# Reading a Nanobody Interface on tRNA1(Val) (Adenine(37)-N6)-methyltransferase

The target is tRNA1(Val) (Adenine(37)-N6)-methyltransferase from Bacillota, and the binder is a nanobody. Both are numbered sequentially along the chains shown.

Target sequence: MTNPILKDGERIDQLFSTDVKIIQNKEVFSYSIDSVLLSRFPKIPKKGLIVDLCSGNGAVGLFASTRTEAPITLVELQERLADMAQRSVTLNQLEDQVTVVNDDLKNLLDHTPRSQVDLILCNPPYFKATETSKKNLSEHYLLARHEITTNLEEICQVARHALKSNGRIAMVHRPDRFLDIIDTMRQYNLAPKRIQFIYPKMGREANMLLIEAIKDGSTDGLKILPPLFVHKKNGDYTDEIFEIYFGKKAESES

Starting nanobody, the first baseline: QVQLVESGGGVVQTGDSLMLSCTVSGHIPSSEVTGWFRQTPRKQREFVAAISWSGSLTIYGNSVKGRFTVSRDNAKNMVYLRMNSLKPEDTAVYFCAVLTWPLSEDGTYHPEEYWGQGTQVTVSS

Predicted structure:
């Protein structure tokens, strides 16, 4: 597929701050703001090896690709989503930097060398599986969501094996899974080092969590970063979200 | 549902100014961003400018920075693009778009886009 064409229900979306274009489908998969936040949360190494686990249509890895020369491997279980990601790679002319792998994340070491990865990015599907048949058109989405409840341990196990010592994993997840994430990361010798809670607005409970851990890191020195609010009280995006989403070129002065 | 109507396009000379308007109607999320894009027949759509809902933040594409100004009047549900010092390279169909990331019941923000039909701007040399 050297000349990508859109399939039924697909459209091309673009983040304003970059020229990166991503194929989306509301019925199958579309990225969310958590993908944008994750792609910026860790320091992206300029060289080395980067892996995007549970990549979906490739949003996190593709957003990260503009900030590095490092090769990026996208790993996605569902063939339909991996195909969307591959066509997005072609659309952006990123074939020399970004590789799409349609496989189970448990098989990561078939595609990357053991203990050689500098950074793993993971936006796991964290919705509970739904058993309703009325959502058959969203089977790819439901399958990805079903894996969320069983795969945190698998993600951390794979990360332990693939990361170099002092390599990093960054993850976005729900705050109500916070203790499970901490416990599982520590079980696999991934030391949490940075945590940021994201809130809809002041006065509300957090609805997203960003966490970064270091393989073989010490168990102390955890930093809980300043909170990130998505909205002001008037409903506008906060200046911070606007700048993260649209880049540092945002002009706040008249 | 959200509807966008662009107006103010036309044929002008190099160096002229022109103001485009975008009327935004229907249910409008308070967290929206409104943007201007342009497209020629042989090129992909190019980002021109965007403005936050409150109007406090603006972003411009490099090819138009310093020449174009985006503004909005929320009382009239209007977004404007003032284009000064027009060049033949500015010839394109100009689209306005509303971009929003509503928070769904499952706690995630999914992007939604609404596009107008476009208005032609032609700059003669």
């Amino acid at each position: 597929m050297t000349n990508p064409i859109l399939k039924d229900g697909e459209r091309i979306d673009q983040l304003f701050s970059t020229d990166v274009k991503i194929i989306q489908n509301k019925e199958v998969f579309s990225y969310s703001i958590d993908s944008v936040l994750l792609s910026r949360f860790p320091k992206i190494p300029k060289k080395g090896l980067i892996v995007d686990l549970c990549s979906g249509n490739g949003a996190v890895g593709l957003f990260a690709s503009t900030r590095t020369e490092a090769p990026i491997t996208l790993v996605e279980l569902q063939e339909r989503l991996a195909d969307m990601a591959q066509r997005s790679v072609t659309l952006n002319q990123l074939e020399d930097q970004v590789t799409v792998v349609n496989d189970d994340l448990k098989n990561l070491l078939d595609h990357t060398p053991r203990s050689q990865v500098d950074l793993i990015l993971c936006n796991p599907p964290y919705f509970k599986a739904t058993e309703t048949s009325k959502k058959n058109l969203s089977e790819h989405y439901l399958l990805a969501r079903h894996e969320i409840t069983t795969n945190l341990e698998e993600i951390c196990q794979v990360a332990r094996h693939a990361l170099k010592s002092n390599g990093r994993i960054a993850m976005v997840h729900r705050p109500d899974r916070f203790l499970d994430i901490i416990d599982t990361m520590r079980q696999y010798n991934l030391a949490p080092k940075r945590i940021q809670f994201i809130y809809p607005k002041m006065g509300r409970e957090a609805n997203m969590l960003l966490i970064e851990a270091i393989k073989d890191g010490s168990t102390d020195g955890l930093k809980i970063l300043p909170p990130l609010f998505v909205h002001k009280k008037n409903g506008d995006y906060t200046d911070e979200i606007f700048e993260i989403y649209f880049g540092k070129k945002a002009e706040s002065e008249s | 549902q959200v509807q966008l109507v662009e107006s103010g396009g036309g044929v002008v000379q190099t160096g002229d100014s022109l103001m485009l308007s975008c009327t935004v109607s229907g249910h409008i999320p308070s967290s929206e961003v409104t943007g201007w894009f342009r497209q020629t027949p042989r090129k992909q759509r190019e980002f021109v400018a965007a403005i936050s809902w409150s109007g406090s933040l603006t972003i411009y594409g490099n090819s138009v920075k310093g020449r174009f100004t985006v503004s909005r009047d929320n009382a009239k549900n209007m977004v404007y693009l003032r284009m000064n010092s027009l060049k033949p390279e500015d010839t394109a169909v100009y689209f306005c778009a509303v971009l929003t990331w509503p928070l769904s019941e499952d706690g995630t923000y999914h992007p939604e886009e609404y596009w107008g039909q476009g208005t032609q701007v032609t700059v003669s040399s």

The structures and the binding effects described here are all computed from models, and none has been tested by experiment.

## 1. S52D

What happens when the small S52 in the binder's CDR2 becomes a negatively charged aspartate? In the baseline, S52 rests against the target's F242.

Predicted binding is much weaker, so S52 stays. The model does not place D52 reliably, so no new contact can be read from it. A likely reason is charge: the target's acidic D236 lies close by, and F242 offers an aspartate only a greasy ring.

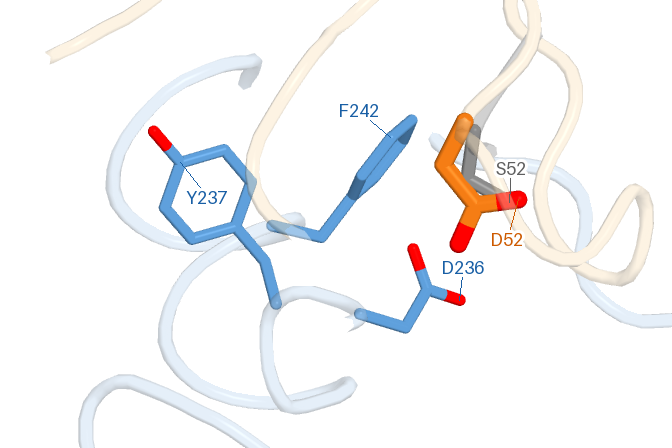
Close-up of S52D laid onto the baseline's pose, with the old side chain in gray, the new one in orange and the target's D236, Y237 and F242 in blue. Only one of the repeated predictions is pictured each time, with dashes for its possible hydrogen bonds; the text follows the consensus of the predictions, so the two can differ.

## 2. Y109D

How much depends on the tyrosine at position 109 in CDR3? Y109 lies against the target's I33, M208 and V230, hydrogen-bonds N207 through its side chain, and pairs backbone to backbone with I33. The candidate replaces it with aspartate.

The change is expected to hurt, and the baseline is kept. D109 has no dependable position in the model. Aspartate is short and charged, so it probably cannot replace the ring's contact with three nonpolar side chains.

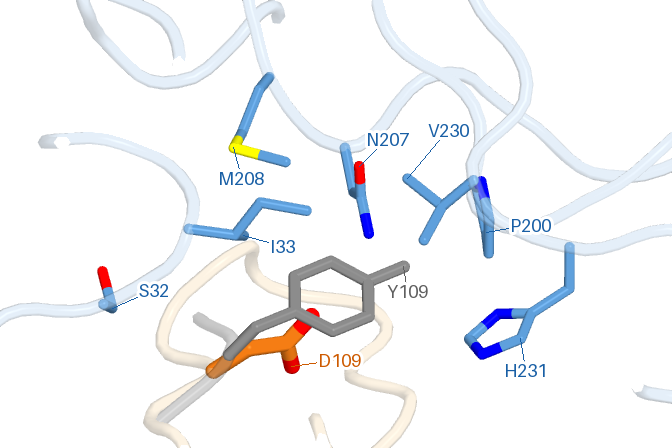
Close-up of Y109D, with the target's S32, I33, P200, N207, M208, V230 and H231.

## 3. P111E

Can P111, near the end of CDR3, give way to glutamate? The proline sits against the target's Y31.

This candidate is predicted to bind more weakly, and P111 remains in the baseline. The pose of E111 is uncertain. One plausible cause is repulsion: the target's D13 is nearby, and the binder's own E113 already brings a negative charge close to it.

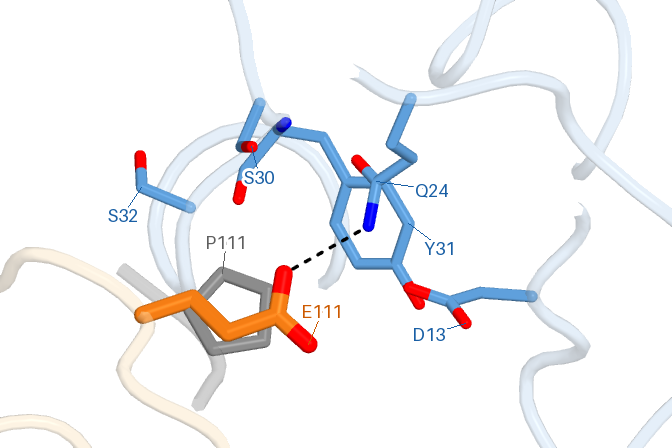
Close-up of P111E, with the target's D13, Q24, S30, Y31 and S32.

## 4. I59F and Y109E

Does a longer acid fare differently at position 109 when a CDR2 residue changes too? This candidate pairs Y109E with I59F. I59 touches the target's F242 and F246, while Y109 has the contacts described in candidate 2.

The predicted effect is negative, and neither change is carried forward. Neither new side chain is placed with confidence. The acid at 109 probably contributes, since glutamate, like aspartate, lacks an aromatic ring. I59F is never tried alone, so its own effect stays unknown.

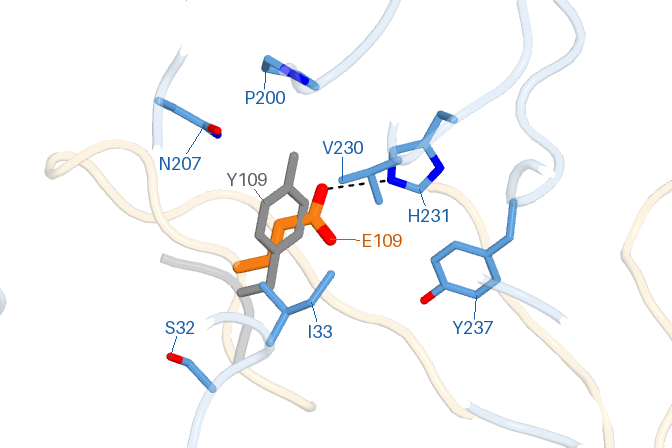
Close-up of Y109E, with the target's S32, I33, P200, N207, V230, H231 and Y237.

## 5. D106S

What if a charged CDR3 residue without a lasting partner becomes a small neutral one? D106 makes no steady contact with the target, and the candidate puts serine there.

Predicted binding is about level with the baseline, which therefore stands. The backbone of S106 now hydrogen-bonds the target's R174, but elsewhere the binder's Q44 loses its hydrogen bond to K21. The gain and the loss may roughly cancel.

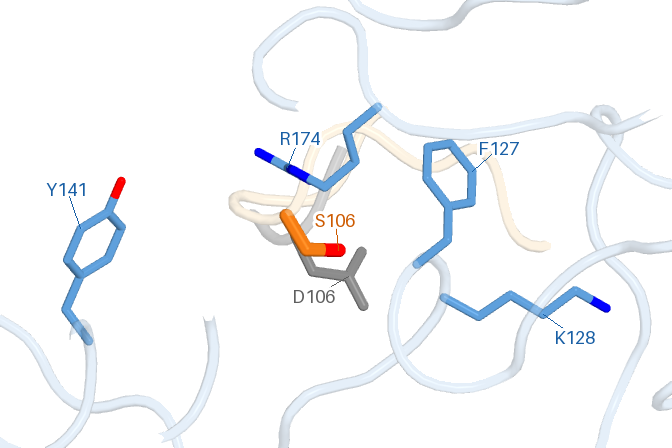
Close-up of D106S, with the target's F127, K128, Y141 and R174.

## 6. T108V

Does T108 in CDR3 need its hydroxyl group? The residue leans on the target's Y126, and valine keeps a similar size while removing the polar group.

Little changes in the prediction, and the baseline keeps its threonine. V108 still leans on Y126, although the binder's L99 loses its contact with F16. The near tie probably reflects how alike the two side chains are in size, with no polar partner for T108 to lose.

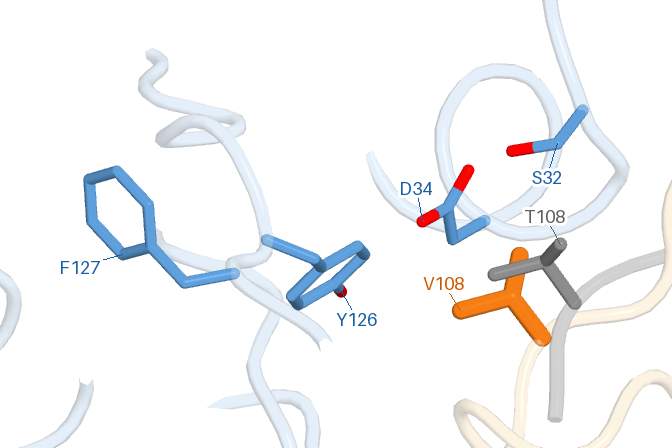
Close-up of T108V, with the target's S32, D34, Y126 and F127.

## 7. E32S

Can a residue with no steady contact still matter? E32, in CDR1, has none, and this candidate exchanges its negative charge for a small, neutral serine.

Predicted binding is stronger, and E32S enters the baseline. S32 of the binder has no steady target contact either, so the contacts do not explain the result.

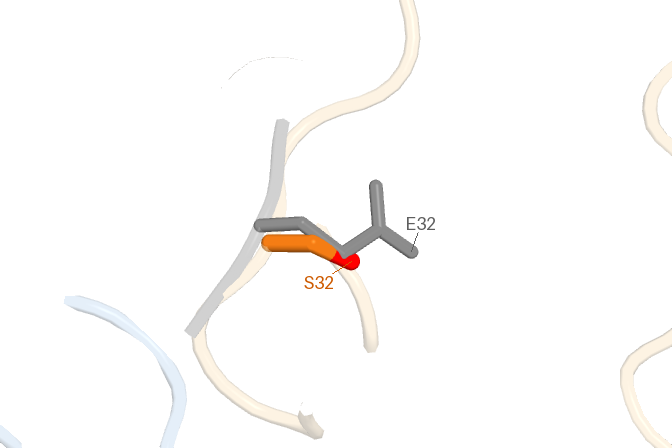
Close-up of E32S, where no target residue is close enough to be drawn.

## 8. L99Y and T100N

What do two neighboring CDR3 changes do together? L99 sits against the target's F16, and T100 only grazes Y237. The candidate makes them tyrosine and asparagine.

The pair is expected to hurt, so the baseline does not move. Y99 still meets F16, and N100 still only grazes Y237. Elsewhere, the binder's S56 gains a hydrogen bond to D236, but Y109 loses its backbone pairing with I33. That loss may be part of the cause, though the share of each change cannot be separated.

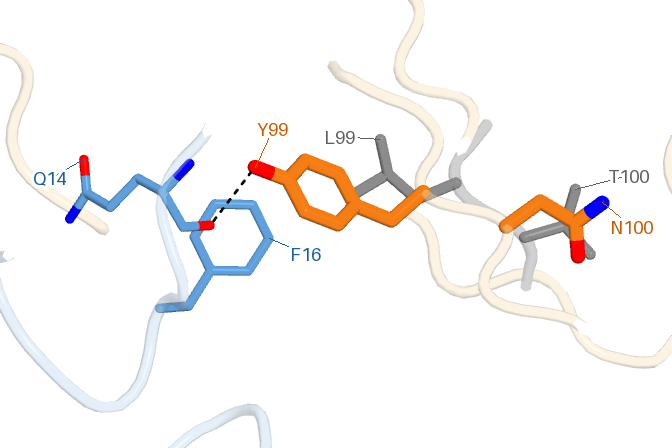
Close-up of L99Y and T100N, with the target's Q14 and F16.

## 9. L57S and W101F

Can two large nonpolar side chains shrink at once? L57 in CDR2 lies on the target's F242 and A250. W101 in CDR3 covers Y237, Y245 and F246. They become serine and phenylalanine.

The prediction is nearly even, and both original residues stay in the baseline. S57 swaps its nonpolar contacts for hydrogen bonds to K232 and D239. F101 touches I33, Y237, I241 and Y245, and its backbone hydrogen-bonds Y237. New polar contacts at 57 may offset the lost nonpolar ones, while 101 remains aromatic.

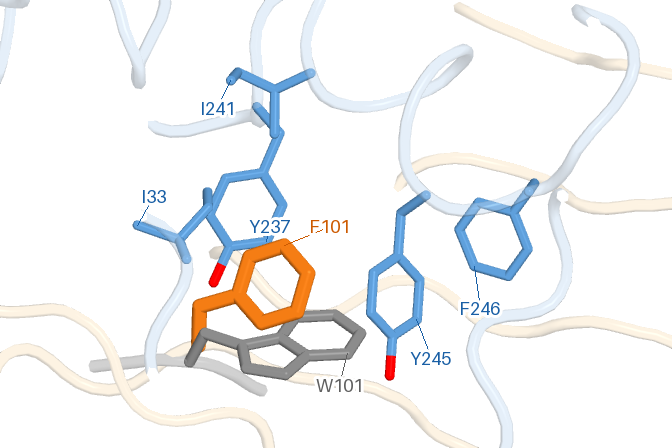
Close-up of W101F, with the target's I33, Y237, I241, Y245 and F246.

## 10. T108R

What does a long, positively charged side chain do at position 108? In the current baseline, T108 only skims the target's S32, Y126 and K128. The candidate installs arginine.

The predicted effect is positive, and R108 joins the baseline. It forms a salt bridge with D34, hydrogen-bonds N123, and rests on S32 and Y126. Nearby, the side chain of the binder's H110 hydrogen-bonds the backbone of S30 and Y31, and S56 gains a hydrogen bond to D236. Opposite charges at R108 and D34 are the likeliest source of the gain.

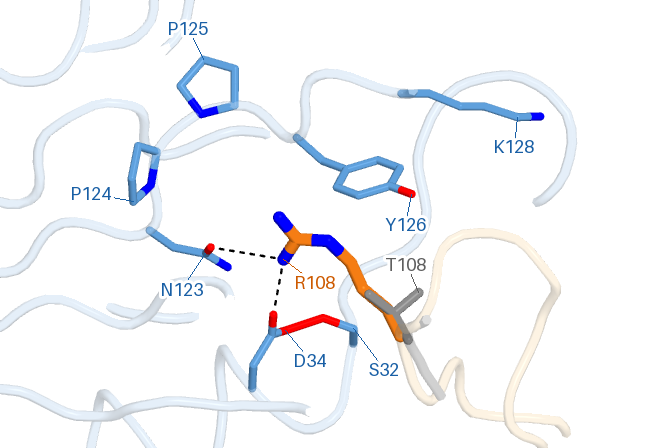
Close-up of T108R, with the target's S32, D34, N123, P124, P125, Y126 and K128.

## 11. L103E and R108T

If R108 returns to threonine, can a new charge elsewhere in CDR3 make up for it? The baseline's R108 holds D34 and N123, while L103 just brushes N207. This candidate combines R108T with L103E.

It comes out roughly equal to the baseline, which keeps L103 and R108. E103 forms a salt bridge with the target's R204 and touches P200, while T108 keeps only Y126. One salt bridge seems to stand in for another, though the paired changes cannot prove it.

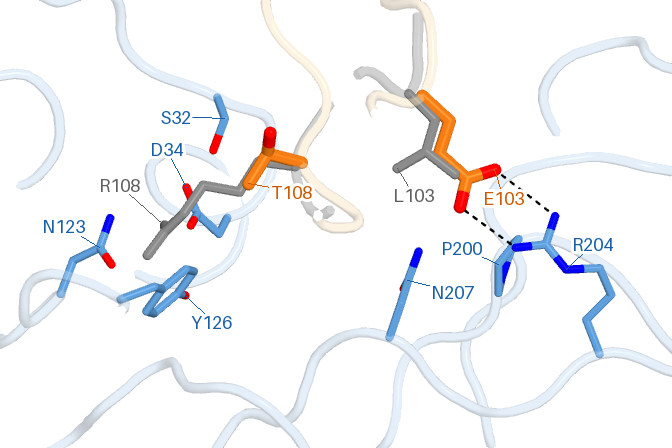
Close-up of R108T and L103E, with the target's S32, D34, N123, Y126, P200, R204 and N207.

## 12. L99M and P111Q

How do a flexible nonpolar side chain at 99 and a neutral polar one at 111 perform together? In the baseline, L99 touches the target's Y245 and P111 touches Y31. They become methionine and glutamine.

This candidate is predicted to bind more tightly, and both changes are carried forward. M99 now reaches F16 and F246. Q111 hydrogen-bonds Y31 through its side chain and R11 through its backbone. These additions may outweigh the loss of S56's bond to D236 and R108's contact with S32, but neither change can claim the gain alone.

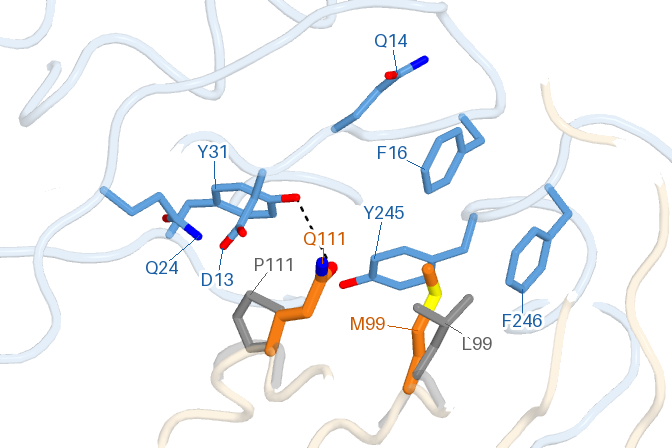
Close-up of P111Q and L99M, with the target's D13, Q14, F16, Q24, Y31, Y245 and F246.

## 13. L57Q and T100A

Would a polar side chain at 57 suit the target if 100 became smaller? L57 rests on D239, and T100 hydrogen-bonds Y237. The candidate introduces glutamine and alanine.

The pair is expected to help, and it becomes part of the baseline. Q57 hydrogen-bonds D239 and the backbone of Y237 while also covering F242 and A250. A100 only grazes Y237, so its hydrogen bond is gone. Also, S56 regains its bond to D236, I59 reaches A250, and Q111 loses its backbone bond to R11. Q57's mix of polar and nonpolar contacts probably helps, though the two changes were not separated.

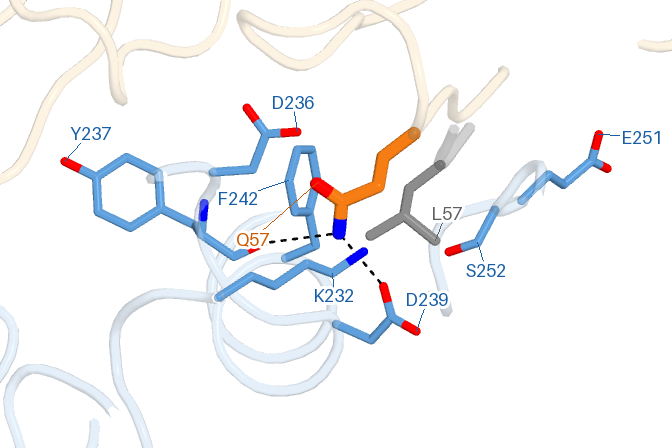
Close-up of L57Q, with the target's K232, D236, Y237, D239, F242, E251 and S252.

## 14. V33I, W53R and H110Y

What do three changes in three different loops add up to? In CDR1, V33 lies against the target's Y237, F242 and F246. In CDR2, W53 hydrogen-bonds D236 through its backbone. In CDR3, H110 touches S32 and hydrogen-bonds the backbone of S30. They become isoleucine, arginine and tyrosine.

Predicted binding is stronger, and all three enter the baseline. I33 keeps the same three neighbors, R53 keeps its backbone bond, and Y110 stays on S32 but gives up the bond to S30. The binder's S31 gains a hydrogen bond to the backbone of G235, and Q111 trades its bond to Y31 for one to Q24. The contacts change too little to show which replacement matters most.

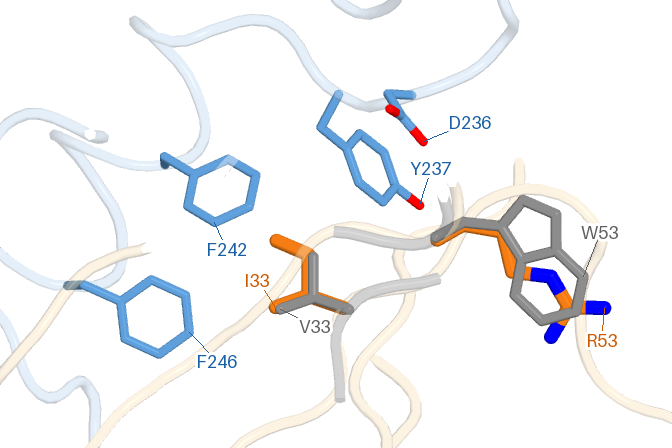
Close-up of V33I and W53R, with the target's D236, Y237, F242 and F246.

## The final design

The last baseline is the overall best. It carries E32S, V33I, W53R, L57Q, L99M, T100A, T108R, H110Y and P111Q, and its predicted binding is far stronger than the starting design's.

Final nanobody: QVQLVESGGGVVQTGDSLMLSCTVSGHIPSSSITGWFRQTPRKQREFVAAISRSGSQTIYGNSVKGRFTVSRDNAKNMVYLRMNSLKPEDTAVYFCAVMAWPLSEDGRYYQEEYWGQGTQVTVSS

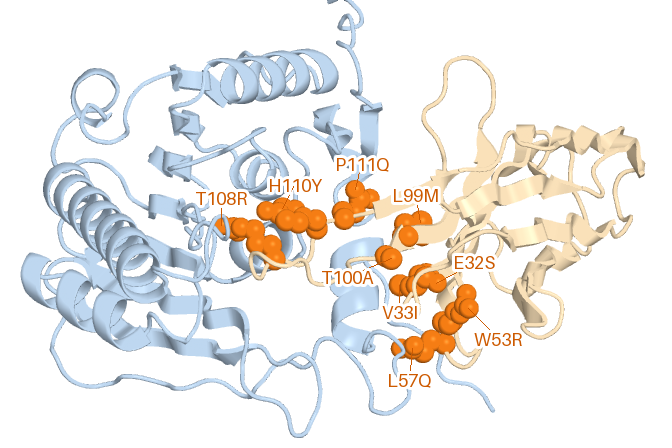
The whole final complex, with the target in pale blue, the binder in pale orange and the side chains that differ from the start as orange spheres.

## What this target wants from a binder

The predictions favor a tyrosine at binder position 109, where it meets the target's I33, N207, M208 and V230. Aspartate does poorly there, and so does glutamate, though the latter was tested alongside I59F.

Position 108 favors a positive charge facing D34. Threonine and valine score about alike there, and arginine improves on threonine. The near tie with L103E and R108T hints that an acid facing R204 could be an alternative.

CDR2 lies along a target stretch that mixes acids (D236, D239, E251) with nonpolar surface (F242, F246, A250). Position 52 suits a small neutral side chain, and an added acid is best avoided. Position 57 seems to favor glutamine, which serves both kinds of surface, although its gain came together with T100A. Keeping I59 nonpolar and K65 positive, opposite E251, fits the modeled contacts, but neither has been tested alone.

Nonpolar residues at 33 and 99 and an aromatic one at 101 suit the rings of Y237, Y245 and F246. Isoleucine at 33 and methionine at 99 appear in improved combinations, tyrosine at 99 in a weaker one, and phenylalanine at 101 in one that is about level. None of these effects is isolated.

At 111, near D13, a neutral side chain is the safer choice: glutamate is predicted to hurt, while glutamine belongs to a favorable pair. Finally, E32S is a reminder that a residue without steady contacts can still shift a prediction, for reasons the contacts do not reveal.